Substitutions at the interface of an antibody Fv with a thioredoxin domain-containing protein

The starting design was an antibody Fv that rested both variable domains against its target, a thioredoxin domain-containing protein. All structures and binding outcomes described here were computed, and none was measured experimentally.

Target sequence: MRKIVICGAKWCTPCKHVLNTLRVQVEQERPGTTEYIDLQEEPQAIDKYKVYKIPMVILEEDGKPLRSYVGTYPNHLEIVKWLKGELNDRDL

Starting design: VH: EVKLQESGGGLVQPGGSMKLSCVASGFTLKGKELSWVRQSPEKGLEWVAEIYPKSQGYATHYAESVKGKFIISRDDSKSRLYLQMNSLRAEDTGIYYCVLLDTEETIRDYWGQGTSVTVSS VL: DIQLTQSPAFMAASPGEKVTITCSVSSSILSILLHWYQQKSETSPKPWIYGASKLVSGVPVRFSGSGSGTSYSLTISSMEAEDAATYYCQQTSADTTTFGGGTKLEIK

Here is the predicted structure of the unmutated complex.
Amino acid sequence: MRKIVICGAKWCTPCKHVLNTLRVQVEQERPGTTEYIDLQEEPQAIDKYKVYKIPMVILEEDGKPLRSYVGTYPNHLEIVKWLKGELNDRDL
Amino acid sequence: EVKLQESGGGLVQPGGSMKLSCVASGFTLKGKELSWVRQSPEKGLEWVAEIYPKSQGYATHYAESVKGKFIISRDDSKSRLYLQMNSLRAEDTGIYYCVLLDTEETIRDYWGQGTSVTVSS
Amino acid sequence: DIQLTQSPAFMAASPGEKVTITCSVSSSILSILLHWYQQKSETSPKPWIYGASKLVSGVPVRFSGSGSGTSYSLTISSMEAEDAATYYCQQTSADTTTFGGGTKLEIK
């Protein structure tokens, strides 16, 4: 099961932007394939995803982090293709 | 083990241009986030620009104070980071450091020794 | 932008004294985004503490870091002459990185 995980915090303005743009766009195409983790509420995710900057977007398959992004992200169409199994994570 | 060495600094007149270079040894730049940080007595340490690895499209970000004037670039095959600085002003005077972020185990920055840039008439 | 204010800007301490340097952040941040550097004269800054409290390898155990939200500190439990340096705090994020103004620490 492929999904994306978005790590952020409530005070983080760029995190809100990712949630209102990228996440919305991915959910419109593939409902139920995104997860948001507030790192102040779930700090264990910091070690799991090796978070060093936020927002961080993670490609996850069967609970395993495959690849992560900070600063810039694949567009939602590329993420949707990956979610469908039409792309390898290395193609992003 | 990891070494970063900047070069290309010196004296330049206001309005002039200068290109800084940074060479890495002891590891590959491929896959690493790279940046330039400058230091002056008046402003202290100031982040200037960053460039992401190929896997993130070599995306770049700039401090507002240098946006439109400076261009960061990298050549992973030559293990080099560059900073093209244009329209230089006195406030751009400082020591410029090449910085590499390694995220493999723990977050760790590696810094070069710096190259001095003086913008003076 | 997130601004960092360090306090004090300058201090001196005798050998054996406890030293505390503070870093105030203009907005609450995650502690994993707060870092400290040591810089000695004529050298580049060295990573010293990362994620607010984790010592970089090789940093003496007399150093510690703490804090959360908007308030962070670096502490030296017992000042030594080699600790005389300027200390900077830094915050990191995907879009911005900012530094504090520095705290110059001298030995008496």
């Amino acid at each position: 099961m492929r999904k994306i995980v978005i790590c952020g915090a409530k005070w983080c303005t760029p995190c809100k932007h990712v949630l209102n743009t990228l996440r919305v766009q991915v959910e419109q195409e593939r409902p139920g394939t995104t997860e948001y983790i507030d790192l102040q509420e779930e700090p264990q995710a910091i070690d799991k995803y090796k978070v060093y900057k936020i927002p961080m977007v993670i490609l996850e398959e069967d609970g395993k982090p495959l690849r992560s992004y900070v600063g810039t992200y694949p567009n939602h169409l590329e993420i949707v293709k990956w979610l469908k199994g039409e792309l390898n994570d290395r193609d992003l | 083990e990891v070494k970063l060495q900047e070069s290309g600094g010196g004296l330049v007149q206001p309005g002039g241009s200068m290109k800084l270079s940074c060479v890495a040894s002891g590891f590959t730049l491929k896959g690493k986030e790279l940046s330039w940080v400058r230091q002056s007595p008046e402003k202290g340490l100031e982040w200037v620009a960053e460039i992401y690895p190929k896997s993130q499209g070599y995306a770049t970000h700039y401090a507002e104070s240098v946006k439109g004037k400076f261009i960061i670039s990298r050549d992973d095959s030559k293990s080099r980071l560059y900073l093209q600085m244009n329209s230089l002003r006195a406030e751009d005077t400082g020591i410029y450091y090449c910085v590499l972020l390694d995220t493999e185990e723990t977050i760790r920055d590696y810094w070069g020794q710096g190259t001095s840039v003086t913008v003076s008439s | 932008d997130i601004q960092l204010t360090q306090s004090p800007a300058f201090m001196a301490a005798s050998p054996g004294e406890k030293v505390t340097i503070t870093c105030s952040v203009s907005s609450s941040i995650l502690s994993i985004l707060l870092h400290w550097y040591q810089q000695k004269s004529e050298t580049s800054p060295k990573p010293w503490i990362y994620g607010a409290s984790k010592l970089v390898s090789g940093v003496p155990v007399r150093f510690s870091g703490s804090g959360s939200g908007t308030s962070y500190s670096l502490t030296i439990s017992s000042m030594e002459a080699e600790d005389a340096a300027t200390y900077y705090c830094q915050q990191t994020s995907a879009d911005t990185t900012t530094f504090g103004g520095g705290t110059k620490l001298e030995i008496k």

Residues were numbered sequentially along each chain, without an antibody numbering scheme. Heavy-chain Glu33 and Glu50 formed salt bridges with target Lys53. Heavy-chain Glu33 also hydrogen-bonded to target Tyr52, against which CDR-H3 packed, while CDR-H2 lay along target Arg67 to Thr72. The light-chain CDR-L1 loop covered a largely hydrophobic surface including target Trp11, Leu39, Ile46 and Ile54. Each trial modified the best design so far, the incumbent, and was compared with it.

In trial 1, heavy-chain p.Leu101Trp was predicted to bring a loss in binding. The CDR-H3 leucine had packed against target Tyr52. An indole may have been too large there, but the variant could not be placed reliably on the target.

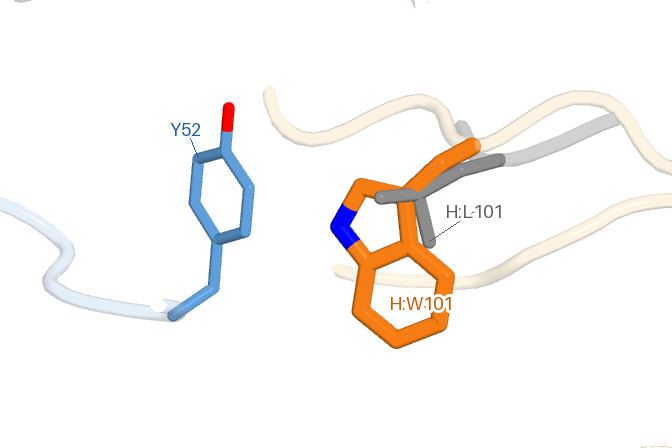
Heavy-chain p.Leu101Trp beside target Tyr52, with the old side chain gray, the new one orange and the target blue. Dashes in these pictures mark polar contacts in a single prediction; the description keeps to bonds found in a majority of the models.

Trial 2, heavy-chain p.Tyr52Ala, gave a binder predicted to be severely impaired. This CDR-H2 tyrosine had hydrogen-bonded to target Lys53 and rested against target Val70 and Gly71. No dependable structure emerged, but a methyl group presumably could not replace the ring and its hydroxyl.

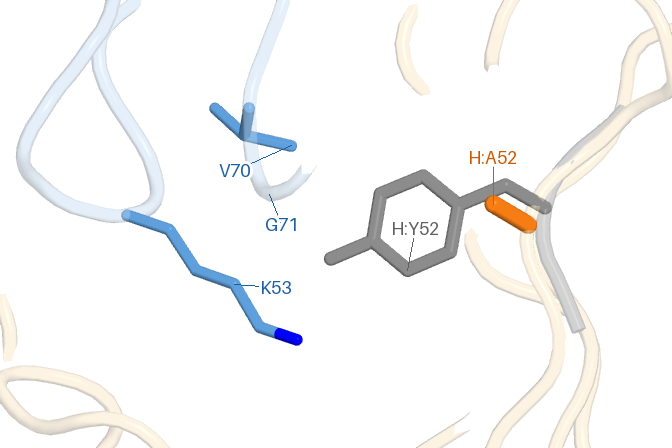
Heavy-chain p.Tyr52Ala with target Lys53, Val70 and Gly71.

In trial 3, light-chain p.Ile29Val and p.Ser93Gly were expected to leave binding about the same. Valine preserved the isoleucine's contact with target Trp11, and glycine gave up only glancing contacts with target Lys53 and Ile54. Packing was both gained and lost elsewhere, and the starting design remained the incumbent.

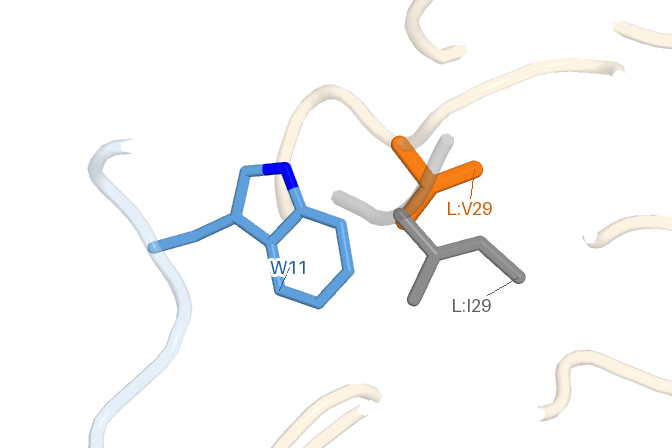
Light-chain p.Ile29Val with target Trp11.

In trial 4, the computed effect of heavy-chain p.Tyr52Thr with light-chain p.Ala94Asp was strongly negative. Threonine lacked the tyrosine's reach, while aspartate put a charge where alanine had grazed target Lys53, Ile54, Pro55 and Gly71. The complex was too uncertain to interpret, and the two effects could not be separated.

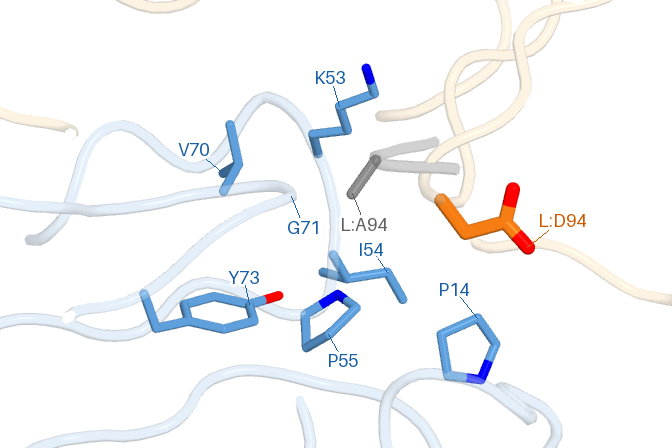
Light-chain p.Ala94Asp among target residues including Lys53, Ile54, Pro55 and Gly71.

In trial 5, light-chain p.Leu30Trp greatly weakened predicted binding. The CDR-L1 leucine had nestled among target Ala9, Trp11, Leu39, Gln40 and Ile54. These loop residues probably left too little room for a rigid indole, although no reliable model was available to confirm it.

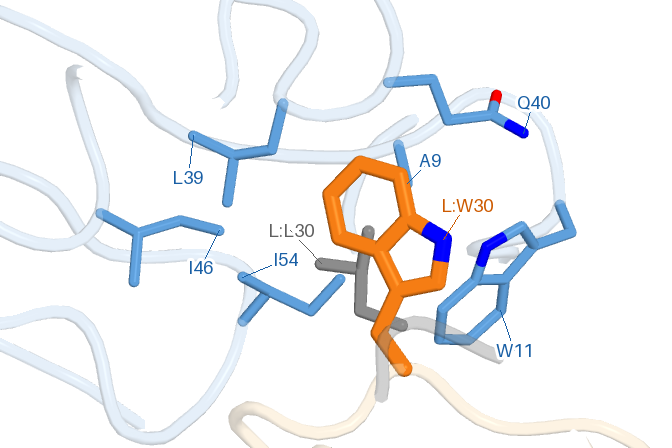
Light-chain p.Leu30Trp among target residues including Ala9, Trp11, Leu39 and Ile54.

The light-chain p.Thr92Val variant of trial 6 was greatly improved in predicted binding and became the incumbent. The CDR-L3 threonine had only brushed target Tyr52, whereas valine packed against target Lys53. Exchanging a hydroxyl for a methyl plausibly suited the lysine's aliphatic stem. Heavy-chain Gln56 also gained hydrogen bonds to the backbone of target Ser68 and Val70, suggesting that the wider interface had settled.

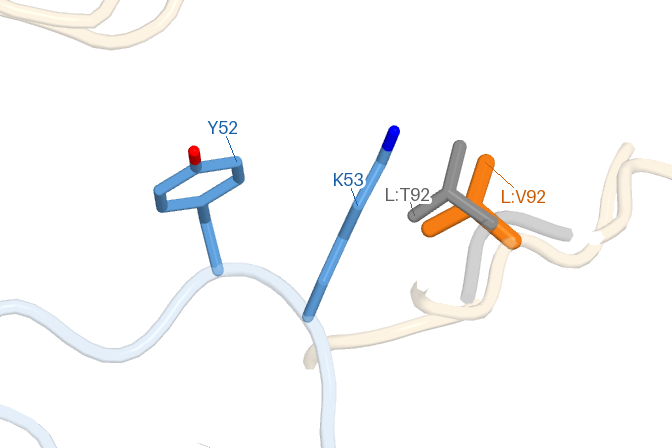
Light-chain p.Thr92Val with target Tyr52 and Lys53.

For light-chain p.Ile32Phe with p.Asp95Phe, in trial 7, the prediction was no appreciable change. Light-chain Phe32 kept target Ile46 and Val51 and added target Leu39 and Tyr52, while light-chain Phe95 turned a faint contact with target Pro14 into packing on it and target Pro55. Light-chain Leu30, however, lost target Ile54. The added aromatic surface brought no evident advantage, and neither substitution was kept.

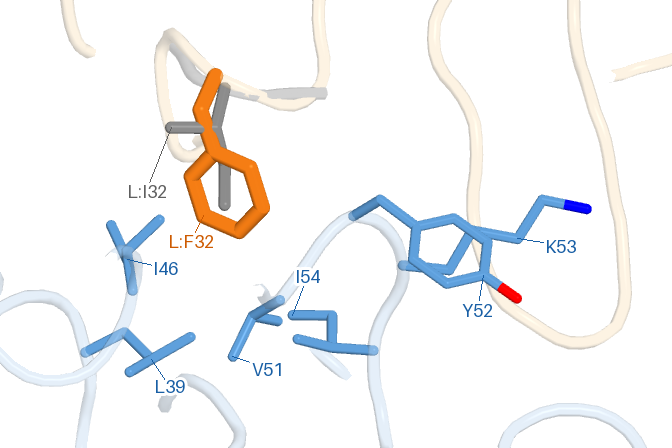
Light-chain p.Ile32Phe among target residues including Leu39, Ile46, Val51 and Tyr52.

Trial 8 combined light-chain p.Ile32Leu and p.Val92Asn, giving a binder modelled as severely impaired. Leucine exchanged target Val51 for target Tyr52, asparagine only skimmed target Tyr52 and Lys53, and heavy-chain Gln56 lost its bond to target Ser68. A polar amide seemed a poor replacement for valine against the lysine.

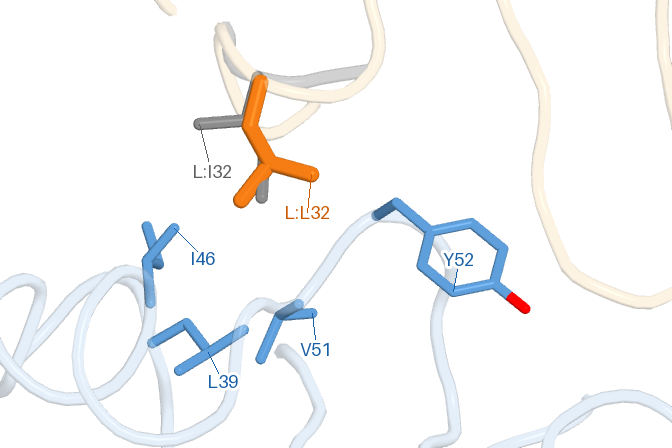
Light-chain p.Ile32Leu with target Leu39, Ile46, Val51 and Tyr52.

In trial 9, light-chain p.Ile32Leu alone was expected to compromise binding. Leucine retained target Ile46 and Val51 and reached target Tyr52, but the backbone hydrogen bond from light-chain Ser28 to target Trp11 disappeared, perhaps because the altered branching shifted CDR-L1. The loss was smaller than in trial 8, implicating the asparagine in the additional damage there.

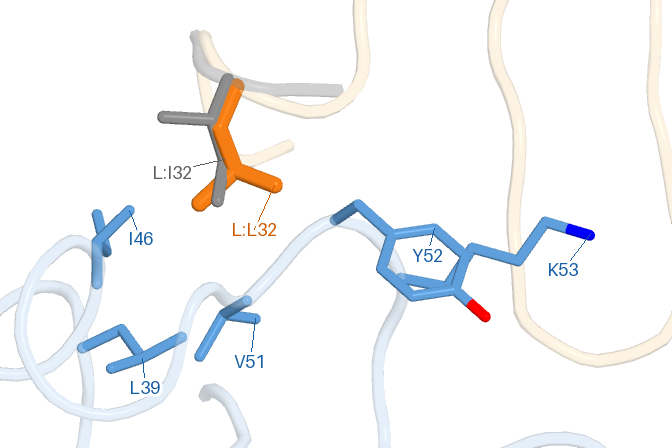
Light-chain p.Ile32Leu with target Leu39, Ile46, Val51, Tyr52 and Lys53.

In trial 10, the predicted effect of light-chain p.Leu30Arg with p.Asp95Glu was strongly negative. Arginine brought length and charge to the leucine's mostly nonpolar site, while glutamate extended a side chain that had scarcely reached target Pro14. The arginine seemed the likelier cause, but it was not tested alone and no trustworthy complex was obtained.

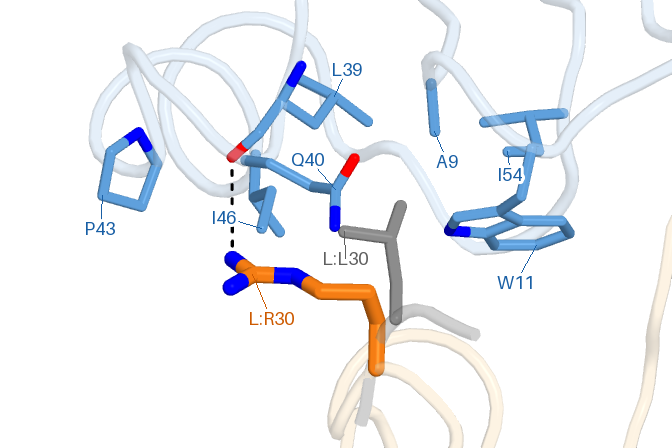
Light-chain p.Leu30Arg among target residues including Trp11, Leu39, Gln40 and Ile54.

In trial 11, heavy-chain p.Thr28Ser with light-chain p.Leu33Glu strengthened computed binding, and both entered the incumbent. Heavy-chain position 28 made no persistent target contact before or after. Light-chain Leu33 had touched target Trp11, Lys53 and Ile54, of which glutamate kept only Ile54, and light-chain Ile29 also lost target Trp11. The contacts thus did not explain the gain. Attraction to target Lys53 was conceivable, but no new salt bridge appeared.

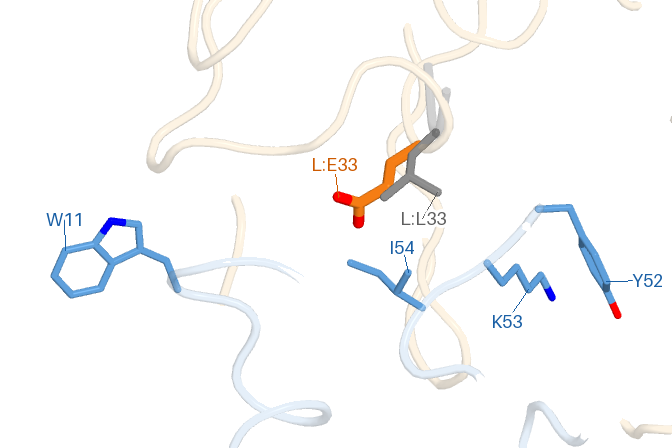
Light-chain p.Leu33Glu with target Trp11, Tyr52, Lys53 and Ile54.

The trial 12 variant, heavy-chain p.Tyr52Leu with light-chain p.Glu33Ser, was greatly impaired in modelled binding. Leucine lost the hydrogen bond to target Lys53 and hardly reached target Val70, while serine let go of target Ile54. Light-chain Ala94 also lost its backbone hydrogen bond with target Ile54, so both chains appeared to loosen around the same target loop.

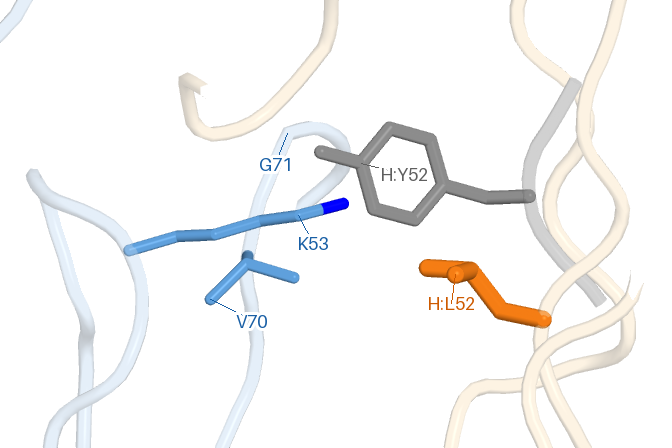
Heavy-chain p.Tyr52Leu with target Lys53, Val70 and Gly71.

For light-chain p.Leu30Val, in trial 13, the prediction was a gain, and the variant became the incumbent. Leucine had contacted target Ala9, Leu39, Gln40 and Ile54. Valine retained only target Leu39, while light-chain Ile32 newly reached target Tyr52. The smaller residue may have let CDR-L1 sit more comfortably, although its own contacts offered no explanation.

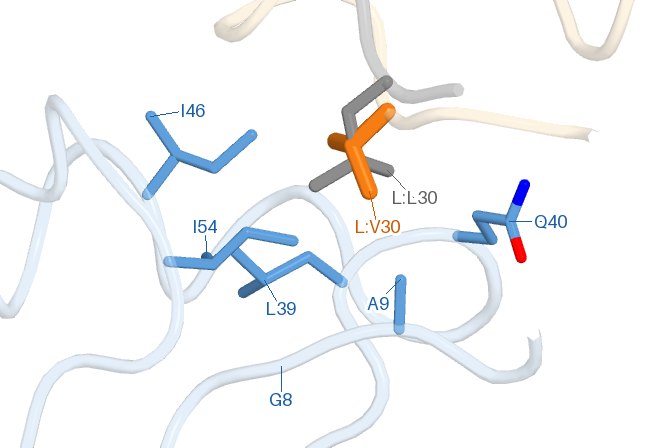
Light-chain p.Leu30Val among target residues including Ala9, Leu39, Gln40 and Ile54.

Trial 14, heavy-chain p.Ile107Leu, gave a binder predicted to be roughly equivalent, and the incumbent stood. Both isomers packed against target Tyr52, suggesting that this CDR-H3 position tolerated either branching pattern.

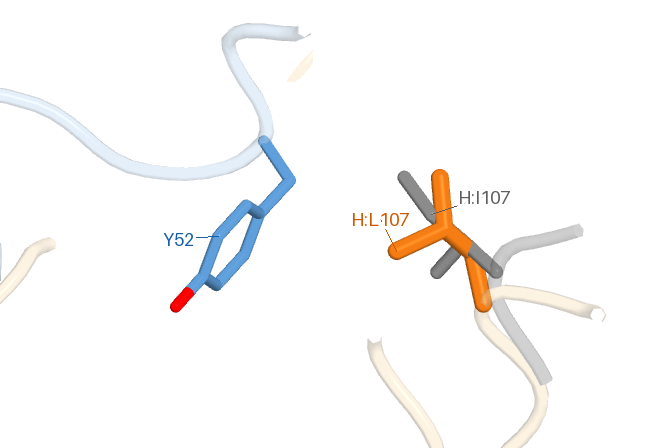
Heavy-chain p.Ile107Leu with target Tyr52.

In trial 15, heavy-chain p.Tyr52Leu alone was expected to compromise binding. The tyrosine's hydrogen bond and packing again gave way to a marginal contact with target Val70. Heavy-chain His61 moved its hydrogen bond from target Gly71 to Thr72, and bonds to target Ser68 and Gln40 were lost, which new packing by light-chain Ala94 apparently did not offset. The heavier loss in trial 12 suggested that the serine had also been costly, although the incumbents differed.

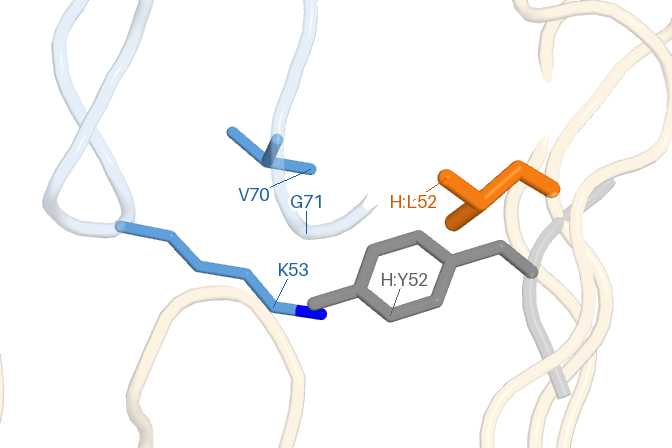
Heavy-chain p.Tyr52Leu beside target Lys53, Val70 and Gly71.

In trial 16, the computed effect of heavy-chain p.Ala59Tyr was negative. Tyrosine kept the alanine's contact with target Thr72 and extended to target Gly71, whose backbone lost its hydrogen bond with heavy-chain His61. The CDR-H2 ring may have crowded this framework histidine.

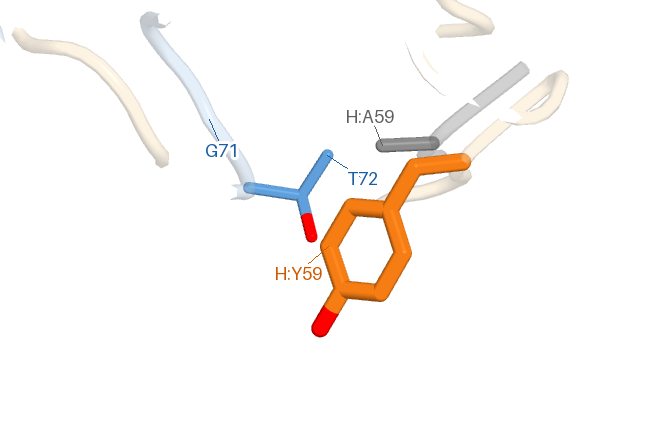
Heavy-chain p.Ala59Tyr with target Gly71 and Thr72.

In trial 17, heavy-chain p.Asp109Glu with light-chain p.Val30Leu left predicted binding essentially as it was, and neither was adopted. Neither acid at heavy-chain position 109 engaged the target consistently, while leucine recovered target Ala9, Gln40 and Ile54. Since reversing trial 13 carried no evident cost here, either the glutamate compensated or the preference for valine was not firm.

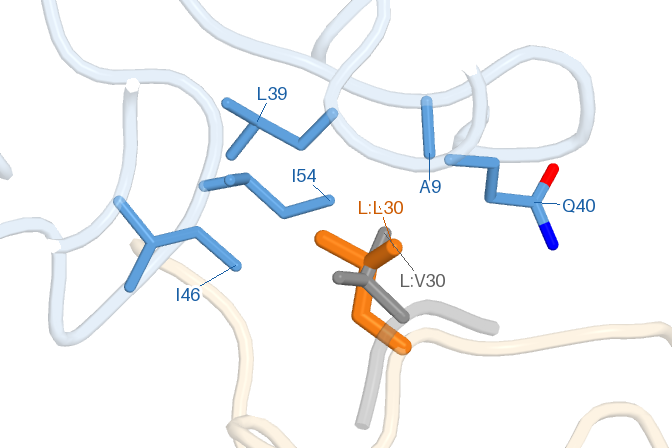
Light-chain p.Val30Leu with target Ala9, Leu39, Gln40, Ile46 and Ile54.

The best design overall was that of trial 13, carrying heavy-chain p.Thr28Ser and light-chain p.Leu30Val, p.Leu33Glu and p.Thr92Val. It was predicted to bind far better than the starting design, and its interface was modelled with confidence.

Final design: VH: EVKLQESGGGLVQPGGSMKLSCVASGFSLKGKELSWVRQSPEKGLEWVAEIYPKSQGYATHYAESVKGKFIISRDDSKSRLYLQMNSLRAEDTGIYYCVLLDTEETIRDYWGQGTSVTVSS VL: DIQLTQSPAFMAASPGEKVTITCSVSSSIVSIELHWYQQKSETSPKPWIYGASKLVSGVPVRFSGSGSGTSYSLTISSMEAEDAATYYCQQVSADTTTFGGGTKLEIK

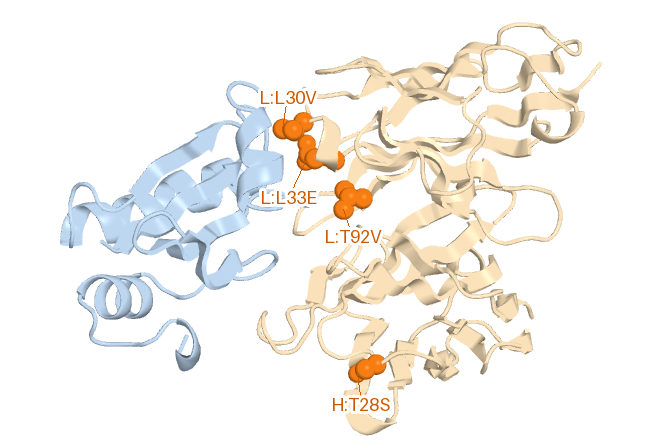
The final complex, with the target pale blue, the binder pale orange and the side chains that differ from the start as orange spheres.

Taken together, the predictions favored a binder that enclosed target Tyr52 and Lys53. Heavy-chain Glu33 and Glu50, which were never varied, supplied the salt bridges, and a small nonpolar valine at light-chain position 92 gave the largest gain. Heavy-chain position 52 called for tyrosine, which combined packing with a hydrogen bond and outperformed every replacement tried. Against target Tyr52, leucine was preferred to tryptophan at heavy-chain position 101, and either isoleucine or leucine served at 107. Heavy-chain Gln56 and His61 and light-chain Ala94 held the target backbone through hydrogen bonds.

In the light-chain CDR-L1 loop, the predictions favored valine or leucine at position 30, isoleucine over leucine at 32 and, on the evidence of paired substitutions only, glutamate at 33. They disfavored large aromatics at light-chain position 30 and heavy-chain positions 59 and 101, polar residues at light-chain position 92 and, less certainly, charge at light-chain positions 30 and 94. Additional packing was not in itself rewarded, least of all when it cost a backbone hydrogen bond.